Substitutions in a minibinder against a bacterial DUF2203 protein

The target is a bacterial DUF2203 domain-containing protein, and the binder is a 76-residue minibinder that meets it with two helices.

Target sequence: MLMRQRFTVEEVNELIPTLELIMGELLRHAHSVHRAVLATAARLGCDASSVDATMLLREQPQAEASLRVIEEALSRISQLGGQVKGLDLGLVDFPGELNGQEVLLCWQFGEQKLGFYHLPDEGFAGRKPLPEASGGVRTLH

Starting binder: QESSSRKRLQLVLQILQVFFMRQELRRKKKRFYREFDDEDEDENDVEEELEELIEELEERQQEYMEQLKELLKQRQ

Modelled complex:
Amino acid sequence: MLMRQRFTVEEVNELIPTLELIMGELLRHAHSVHRAVLATAARLGCDASSVDATMLLREQPQAEASLRVIEEALSRISQLGGQVKGLDLGLVDFPGELNGQEVLLCWQFGEQKLGFYHLPDEGFAGRKPLPEASGGVRTLH
Amino acid sequence: QESSSRKRLQLVLQILQVFFMRQELRRKKKRFYREFDDEDEDENDVEEELEELIEELEERQQEYMEQLKELLKQRQ
């Protein structure tokens, strides 16, 4: 992937209140769609994983509005520079740099302050704590 | 037009269905650890299968996310 913008920890922290609002709305509507998918599958006698948009919207037309909210939320996170890595864990990564090394700054829904990063080839299991900032010492160590 | 809008909504639904499946697998993995003694090789085989499924679903979700990004560029 091309590197278009690198974020600092502080820049991501400034986005967290906005990310919380967007992800919270996204997840709420995701759960609403989930219920609609389950209702559709039950009505049609099929597996939930086989329900496509045509089947869903025929049986539960109100789900279209929720799908559009989710679409817009995903678009907004991308426009902010975030890379959604897993909705099941509420994970969004931002490209950043620590000590000259390219990293992904990792935010999870519910975290009030960015606390972790990982290397581009490592997933959530490879998360490492950010170097702690204290008394004006930030990074560079 | 409607085909493009429907394609985006179908991708959103596919992303969500991967999300729901990964949540269910993670719940099964967590429940499995609570119910199993940490005693034998069968426990490791089941855990490995669950991890492989979760990884496959993560890759699929990223593929759908990339496709959605491309369609959103065309919407502008």

The target's site combines hydrophobic helix residues (A30, V33, L56, L67, I70, L74), charged neighbours (R68, E71, E72) and a strand and loop spanning V84 to D88. Binder helix 1 makes most of the contacts, while helix 2 lies along target L74 and the strand.

Nothing is measured in a lab: both structures and outcomes are a model's predictions. Each step makes substitutions in the running best, initially the starting binder, and "position" always refers to the binder.

1. R to V at position 6, R to F at 8 and R to D at 75 are predicted to weaken binding greatly. The binder loses a hydrogen bond to target T54 and salt bridges to target E71 and E72. Stripping positive partners from this acidic patch is a plausible cause.

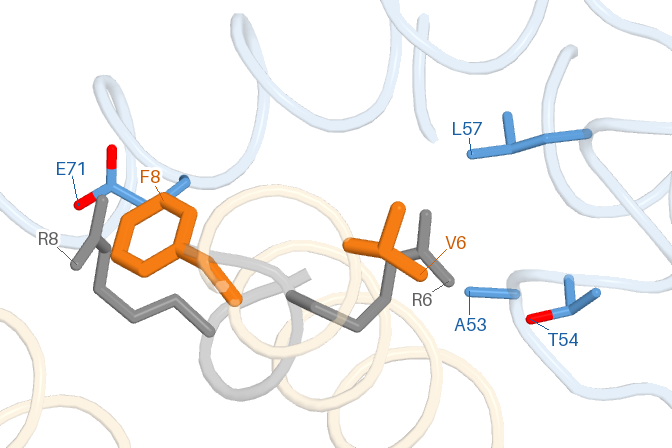
R to V at 6 and R to F at 8, with old side chains gray, new ones orange and target A53, T54, L57 and E71 blue. Each close-up shows one of several predicted models, with close polar atoms joined by dashes; the discussion ignores those that don't recur across predictions.

2. R to E at position 22, E to M at 58, Q to N at 62 and L to M at 72 leave predicted binding about the same and are not kept. Binder E22 faces target D88 with a like charge where there was a salt bridge, and N62 gives up backbone hydrogen bonds to the target strand. Neither interaction appears essential. Binder M72 preserves the leucine's packing.

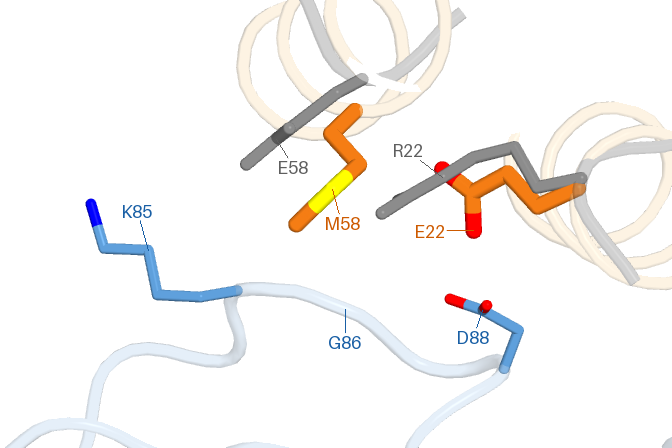
R to E at 22 and E to M at 58, with target K85, G86 and D88.

3. With L to Y at position 9, L to K at 16, F to L at 19 and Q to M at 61, the design is far less likely to bind, by the model. No reliable bound arrangement emerges. Binder L16 ordinarily rests on target A30, V33 and I70, nonpolar surroundings that probably suit a charged lysine poorly.

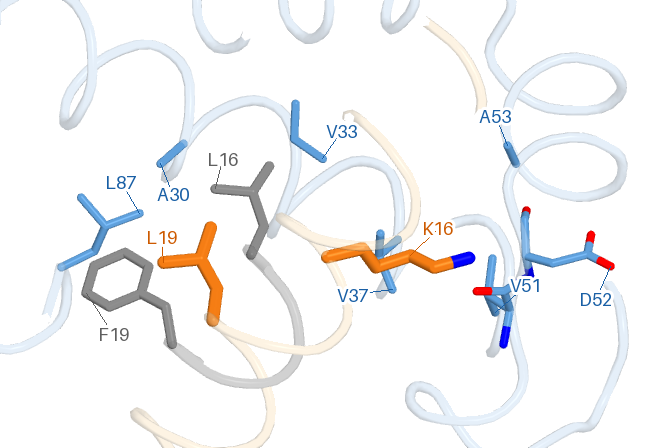
L to K at 16 and F to L at 19, laid onto the earlier pose near target A30, V33 and L87.

4. I to Q at position 15, F to Y at 20 and L to H at 72 are predicted to diminish binding. Binder Y20 gains hydrogen bonds to target A30 and H31, but binder F19 leaves target L27 and A30, and H72 only grazes target E71 and S75. The lost packing may outweigh the new polar contacts.

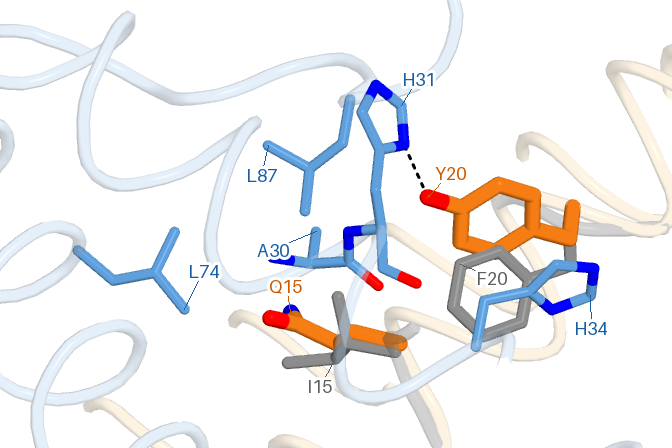
F to Y at 20 and I to Q at 15, with target A30, H31, H34 and L74.

5. R to K at position 8, L to W at 13, F to V at 20 and M to E at 65 are predicted to weaken binding sharply. Binder W13 reaches target V37, but the binder shifts and loses hydrogen bonds to target R68 and T54, suggesting that the ring is too bulky. Binder E65 also abandons methionine's hydrophobic contact with target L74 and V84.

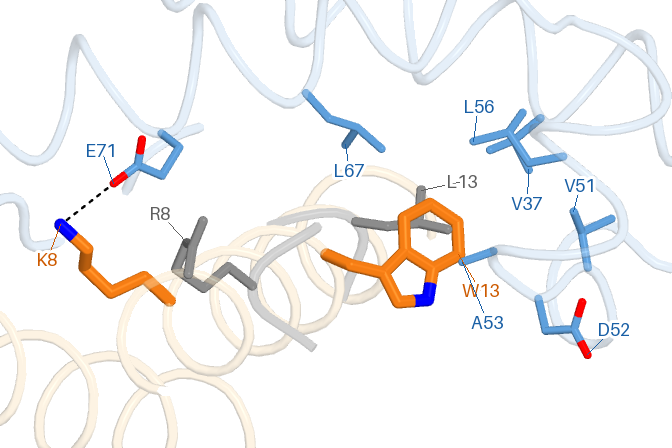
L to W at 13 and R to K at 8, with target V37, A53, L56 and E71.

6. L to W at position 9, L to F at 16, F to H at 19 and R to Y at 75 make binding much less likely, by the model. Binder W9 and F16 touch more of the target, yet binder V12 loses target I70, H19 retains only target D88, and the salt bridge to target E72 disappears. The larger rings may disturb how helix 1 sits.

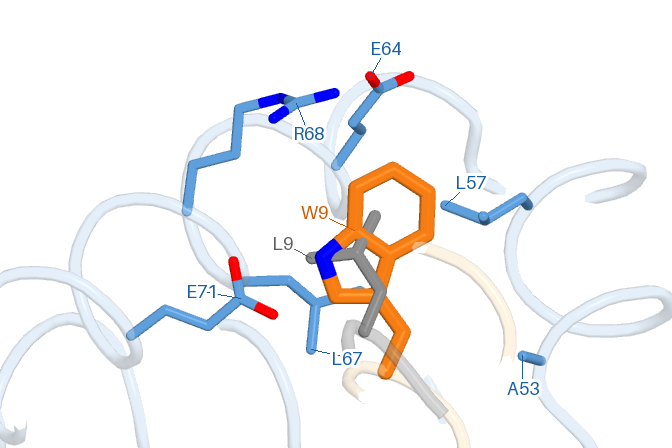
L to W at 9, with target L57, E64, L67, R68 and E71.

7. F to L at position 20, R to S at 22, R to A at 26 and K to R at 69 are predicted to weaken binding. Binder L20 holds target H34 but no longer reaches A30, and the salt bridges to target D88 vanish. Either loss could contribute, though step 2 suggests that binder R22 alone matters little.

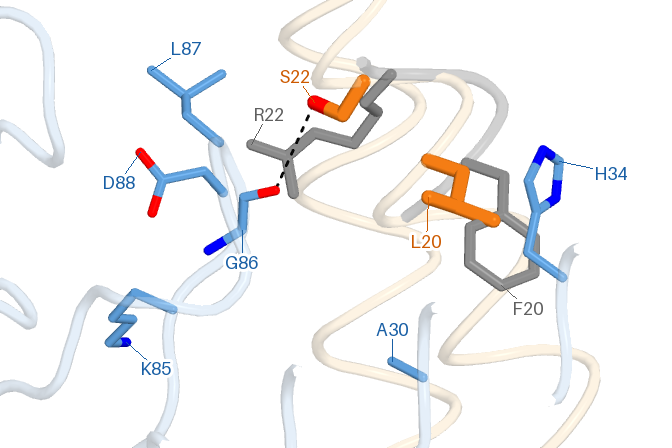
R to S at 22 and F to L at 20, with target A30, H34, L87 and D88.

8. R to F at position 6, F to W at 20, R to K at 26 and K to L at 69 are predicted to boost binding, and all enter the running best. Binder W20 spreads across target V33, H34 and V37, F6 lies against target A53 and T54, and L69 meets target S78. Binder K26 makes no lasting contact, while F19 moves from target L27 and A30 to the strand. Broader packing probably helps, but no single substitution can take the credit.

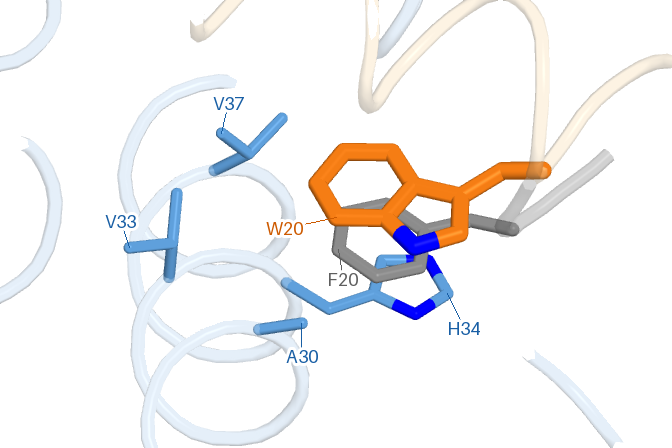
F to W at 20, with target A30, V33, H34 and V37.

9. I to K at position 15, L to K at 16 and R to Y at 22 are predicted to diminish binding severely. The binder docks differently, with position 15 leaving target L74 and position 16 leaving target V33 and I70. As in step 3, the cost of burying charge against hydrophobic residues is a likely reason.

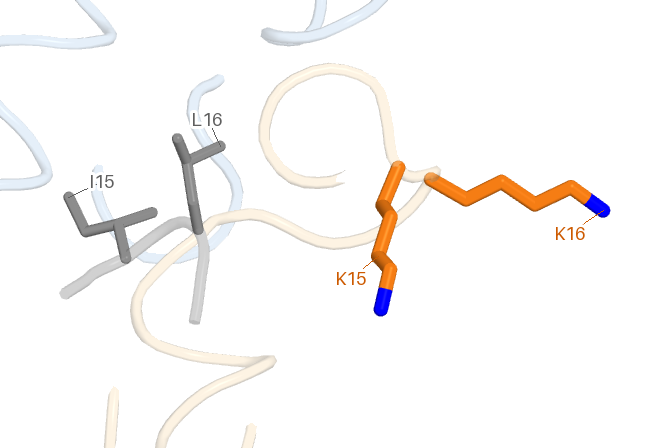
L to K at 16 and I to K at 15, with the old binder laid onto the new pose.

10. F to T at position 19, R to I at 22 and Q to F at 61 are predicted to strengthen binding, and all are carried forward. Binder F61 now covers target V84 through L87 from helix 2, the stretch that F19 covered from helix 1. The smaller T19 sits against target L87 and D88, which may leave room for the new ring. Binder I22 lacks arginine's hydrogen bond to the target K85 backbone, but binder K26 gains a salt bridge to target D88.

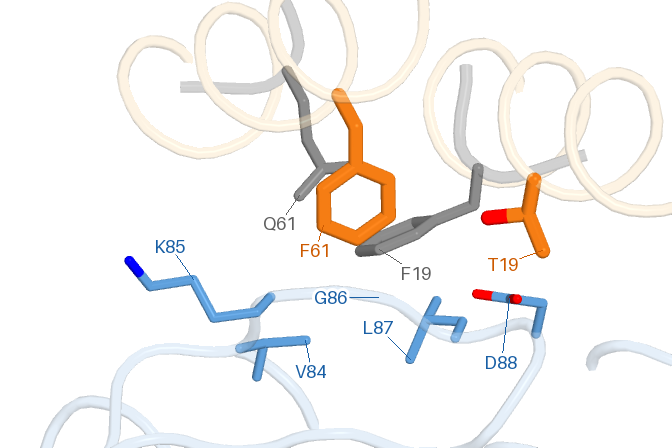
F to T at 19 and Q to F at 61, with target V84 through D88.

11. Q to K at position 14, Q to F at 17 and L to I at 72 have little effect on predicted binding, so the running best stands. Binder F17 trades backbone hydrogen bonds with target A48 and V51 for nonpolar contact with target V37 and A48, perhaps an even exchange. Position 14 stays off the interface.

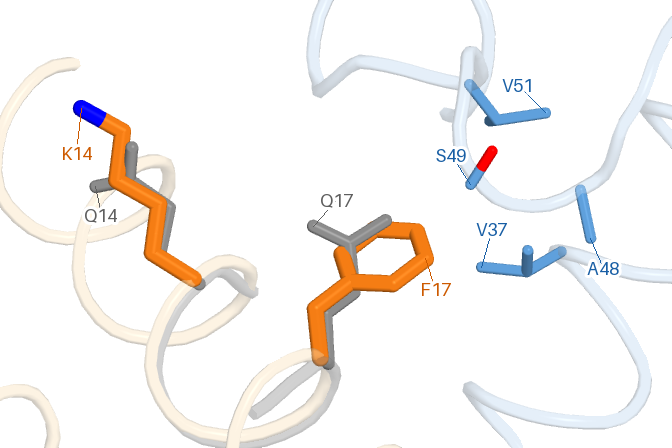
Q to F at 17 and Q to K at 14, with target V37, A48 and V51.

12. After S to E at position 4, E to D at 24 and L to I at 72, the design is about as likely to bind, by the model, and is not adopted. Positions 4 and 24 have no stable target partner. Binder I72 loses target E71 but still meets S75.

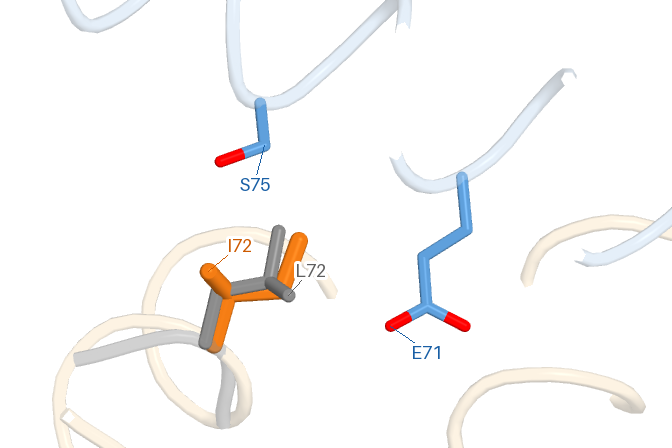
L to I at 72, with target E71 and S75.

13. L to V at position 11, E to D at 52 and E to A at 63 leave predicted binding essentially unchanged and are set aside. None of these positions steadily engages the target before or after, which probably explains the tolerance.

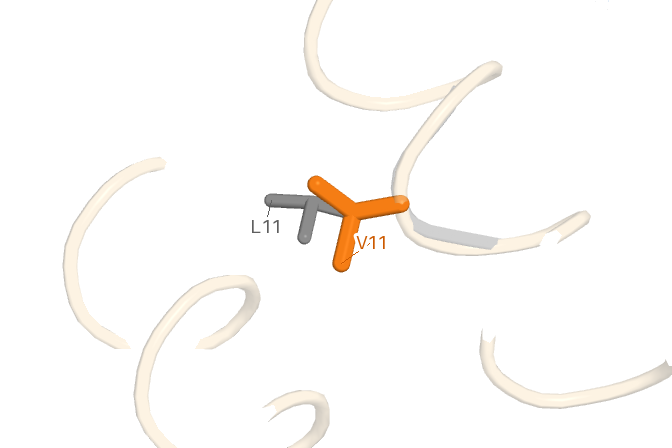
L to V at binder position 11.

14. R to E at position 8, L to Y at 9, E to F at 58 and L to N at 68 are predicted to weaken binding drastically. The model cannot place the binder with confidence, so only the old contacts offer clues. Binder E8 could repel target E71, Y9 could crowd target L67 and R68, and polar N68 would be a poor match for target L74.

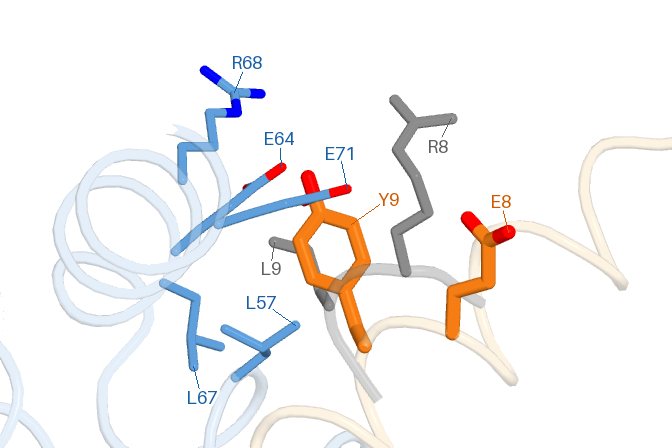
L to Y at 9 and R to E at 8, with target E64, L67, R68 and E71.

15. Q to R at position 10, L to E at 13, W to Y at 20 and L to V at 68 make the design far less likely to bind, by the model. Its placement is again uncertain. Binder E13 would bring negative charge beside target D52 and hydrophobic L56, while the smaller residues at 20 and 68 may reduce packing.

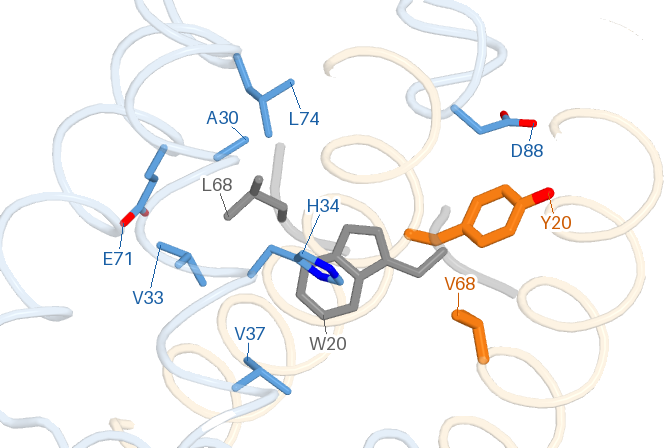
W to Y at 20 and L to V at 68, with target V33, H34, V37 and L74.

16. E to P at position 2, D to K at 45 and L to I at 72 hardly alter predicted binding and are not retained. Position 2, in a loop, and position 45, in helix 2, make no lasting target contact. Binder I72 behaves as in step 12.

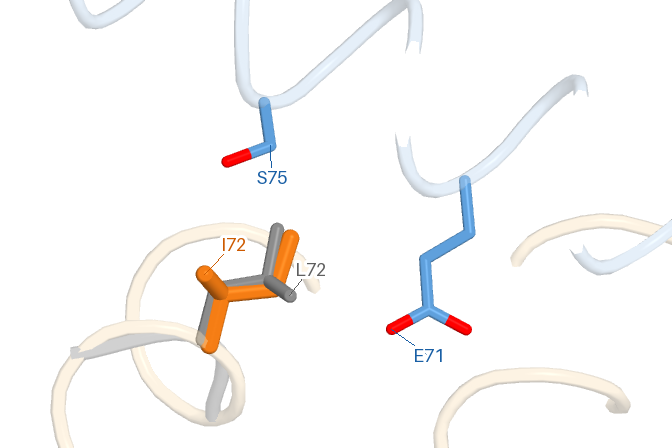
L to I at 72, beside target E71 and S75.

17. V to Y at position 12, L to F at 13, L to Y at 16 and F to Y at 61 are predicted to diminish binding greatly. The pose shifts: binder Y16 moves from target A30, V33 and I70 to H34 and V37, and binder F6 loses target A53 and T54. Binder Y61 gains backbone hydrogen bonds to target V84 and G86, but the added bulk on helix 1 probably prevents its former fit.

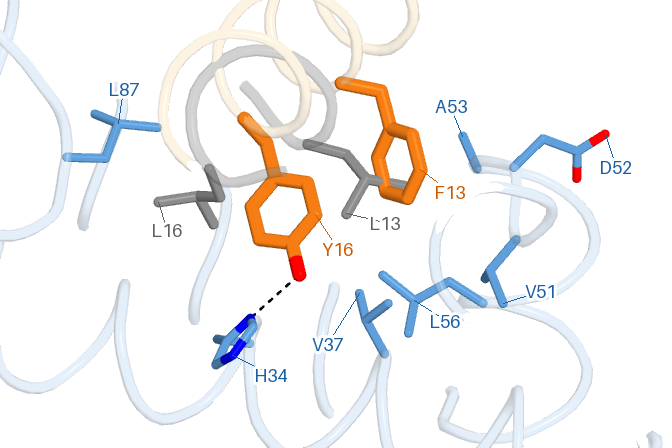
L to F at 13 and L to Y at 16, with target H34, V37, A53 and L56.

The best design overall comes from step 10 and includes the substitutions of step 8. It carries F6, T19, W20, I22, K26, F61 and L69, has a confidently modelled interface, and is predicted to bind better than the start.

Final binder: QESSSFKRLQLVLQILQVTWMIQELKRKKKRFYREFDDEDEDENDVEEELEELIEELEERFQEYMEQLLELLKQRQ

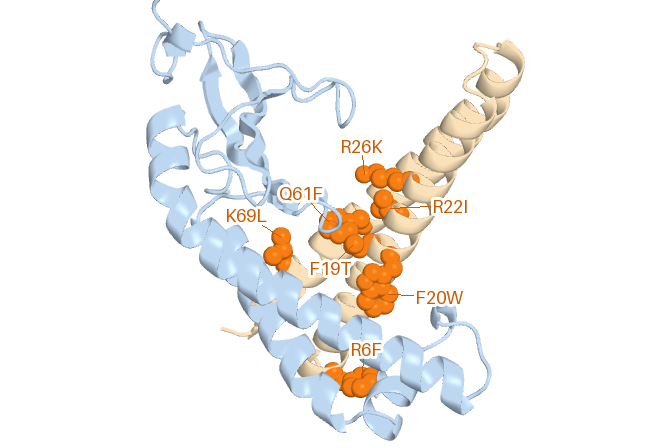
The final complex, with the target pale blue, the binder pale orange and side chains that differ from the start as orange spheres.

Because substitutions come in groups, preferences at single positions are inferences. The predictions favor a core of aliphatic side chains on binder helix 1, with L9, V12, L13 and L16 against target V33, L56, L67 and I70. They favor aromatic rings around that core: F6 on target A53 and T54, W20 on target V33, H34 and V37, and F61 on the target strand, paired with a small residue at 19. Helix 2 appears to need nonpolar residues at 65, 68, 69 and 72 along target L74, S75 and S78, with methionine or isoleucine tolerated at 72.

The predictions also favor keeping binder R8 and R75 opposite target E71 and E72, whereas a salt bridge from position 22 seems dispensable. They argue against aromatic bulk at 9, 12, 13 and 16, and against charge at 13, 15 and 16.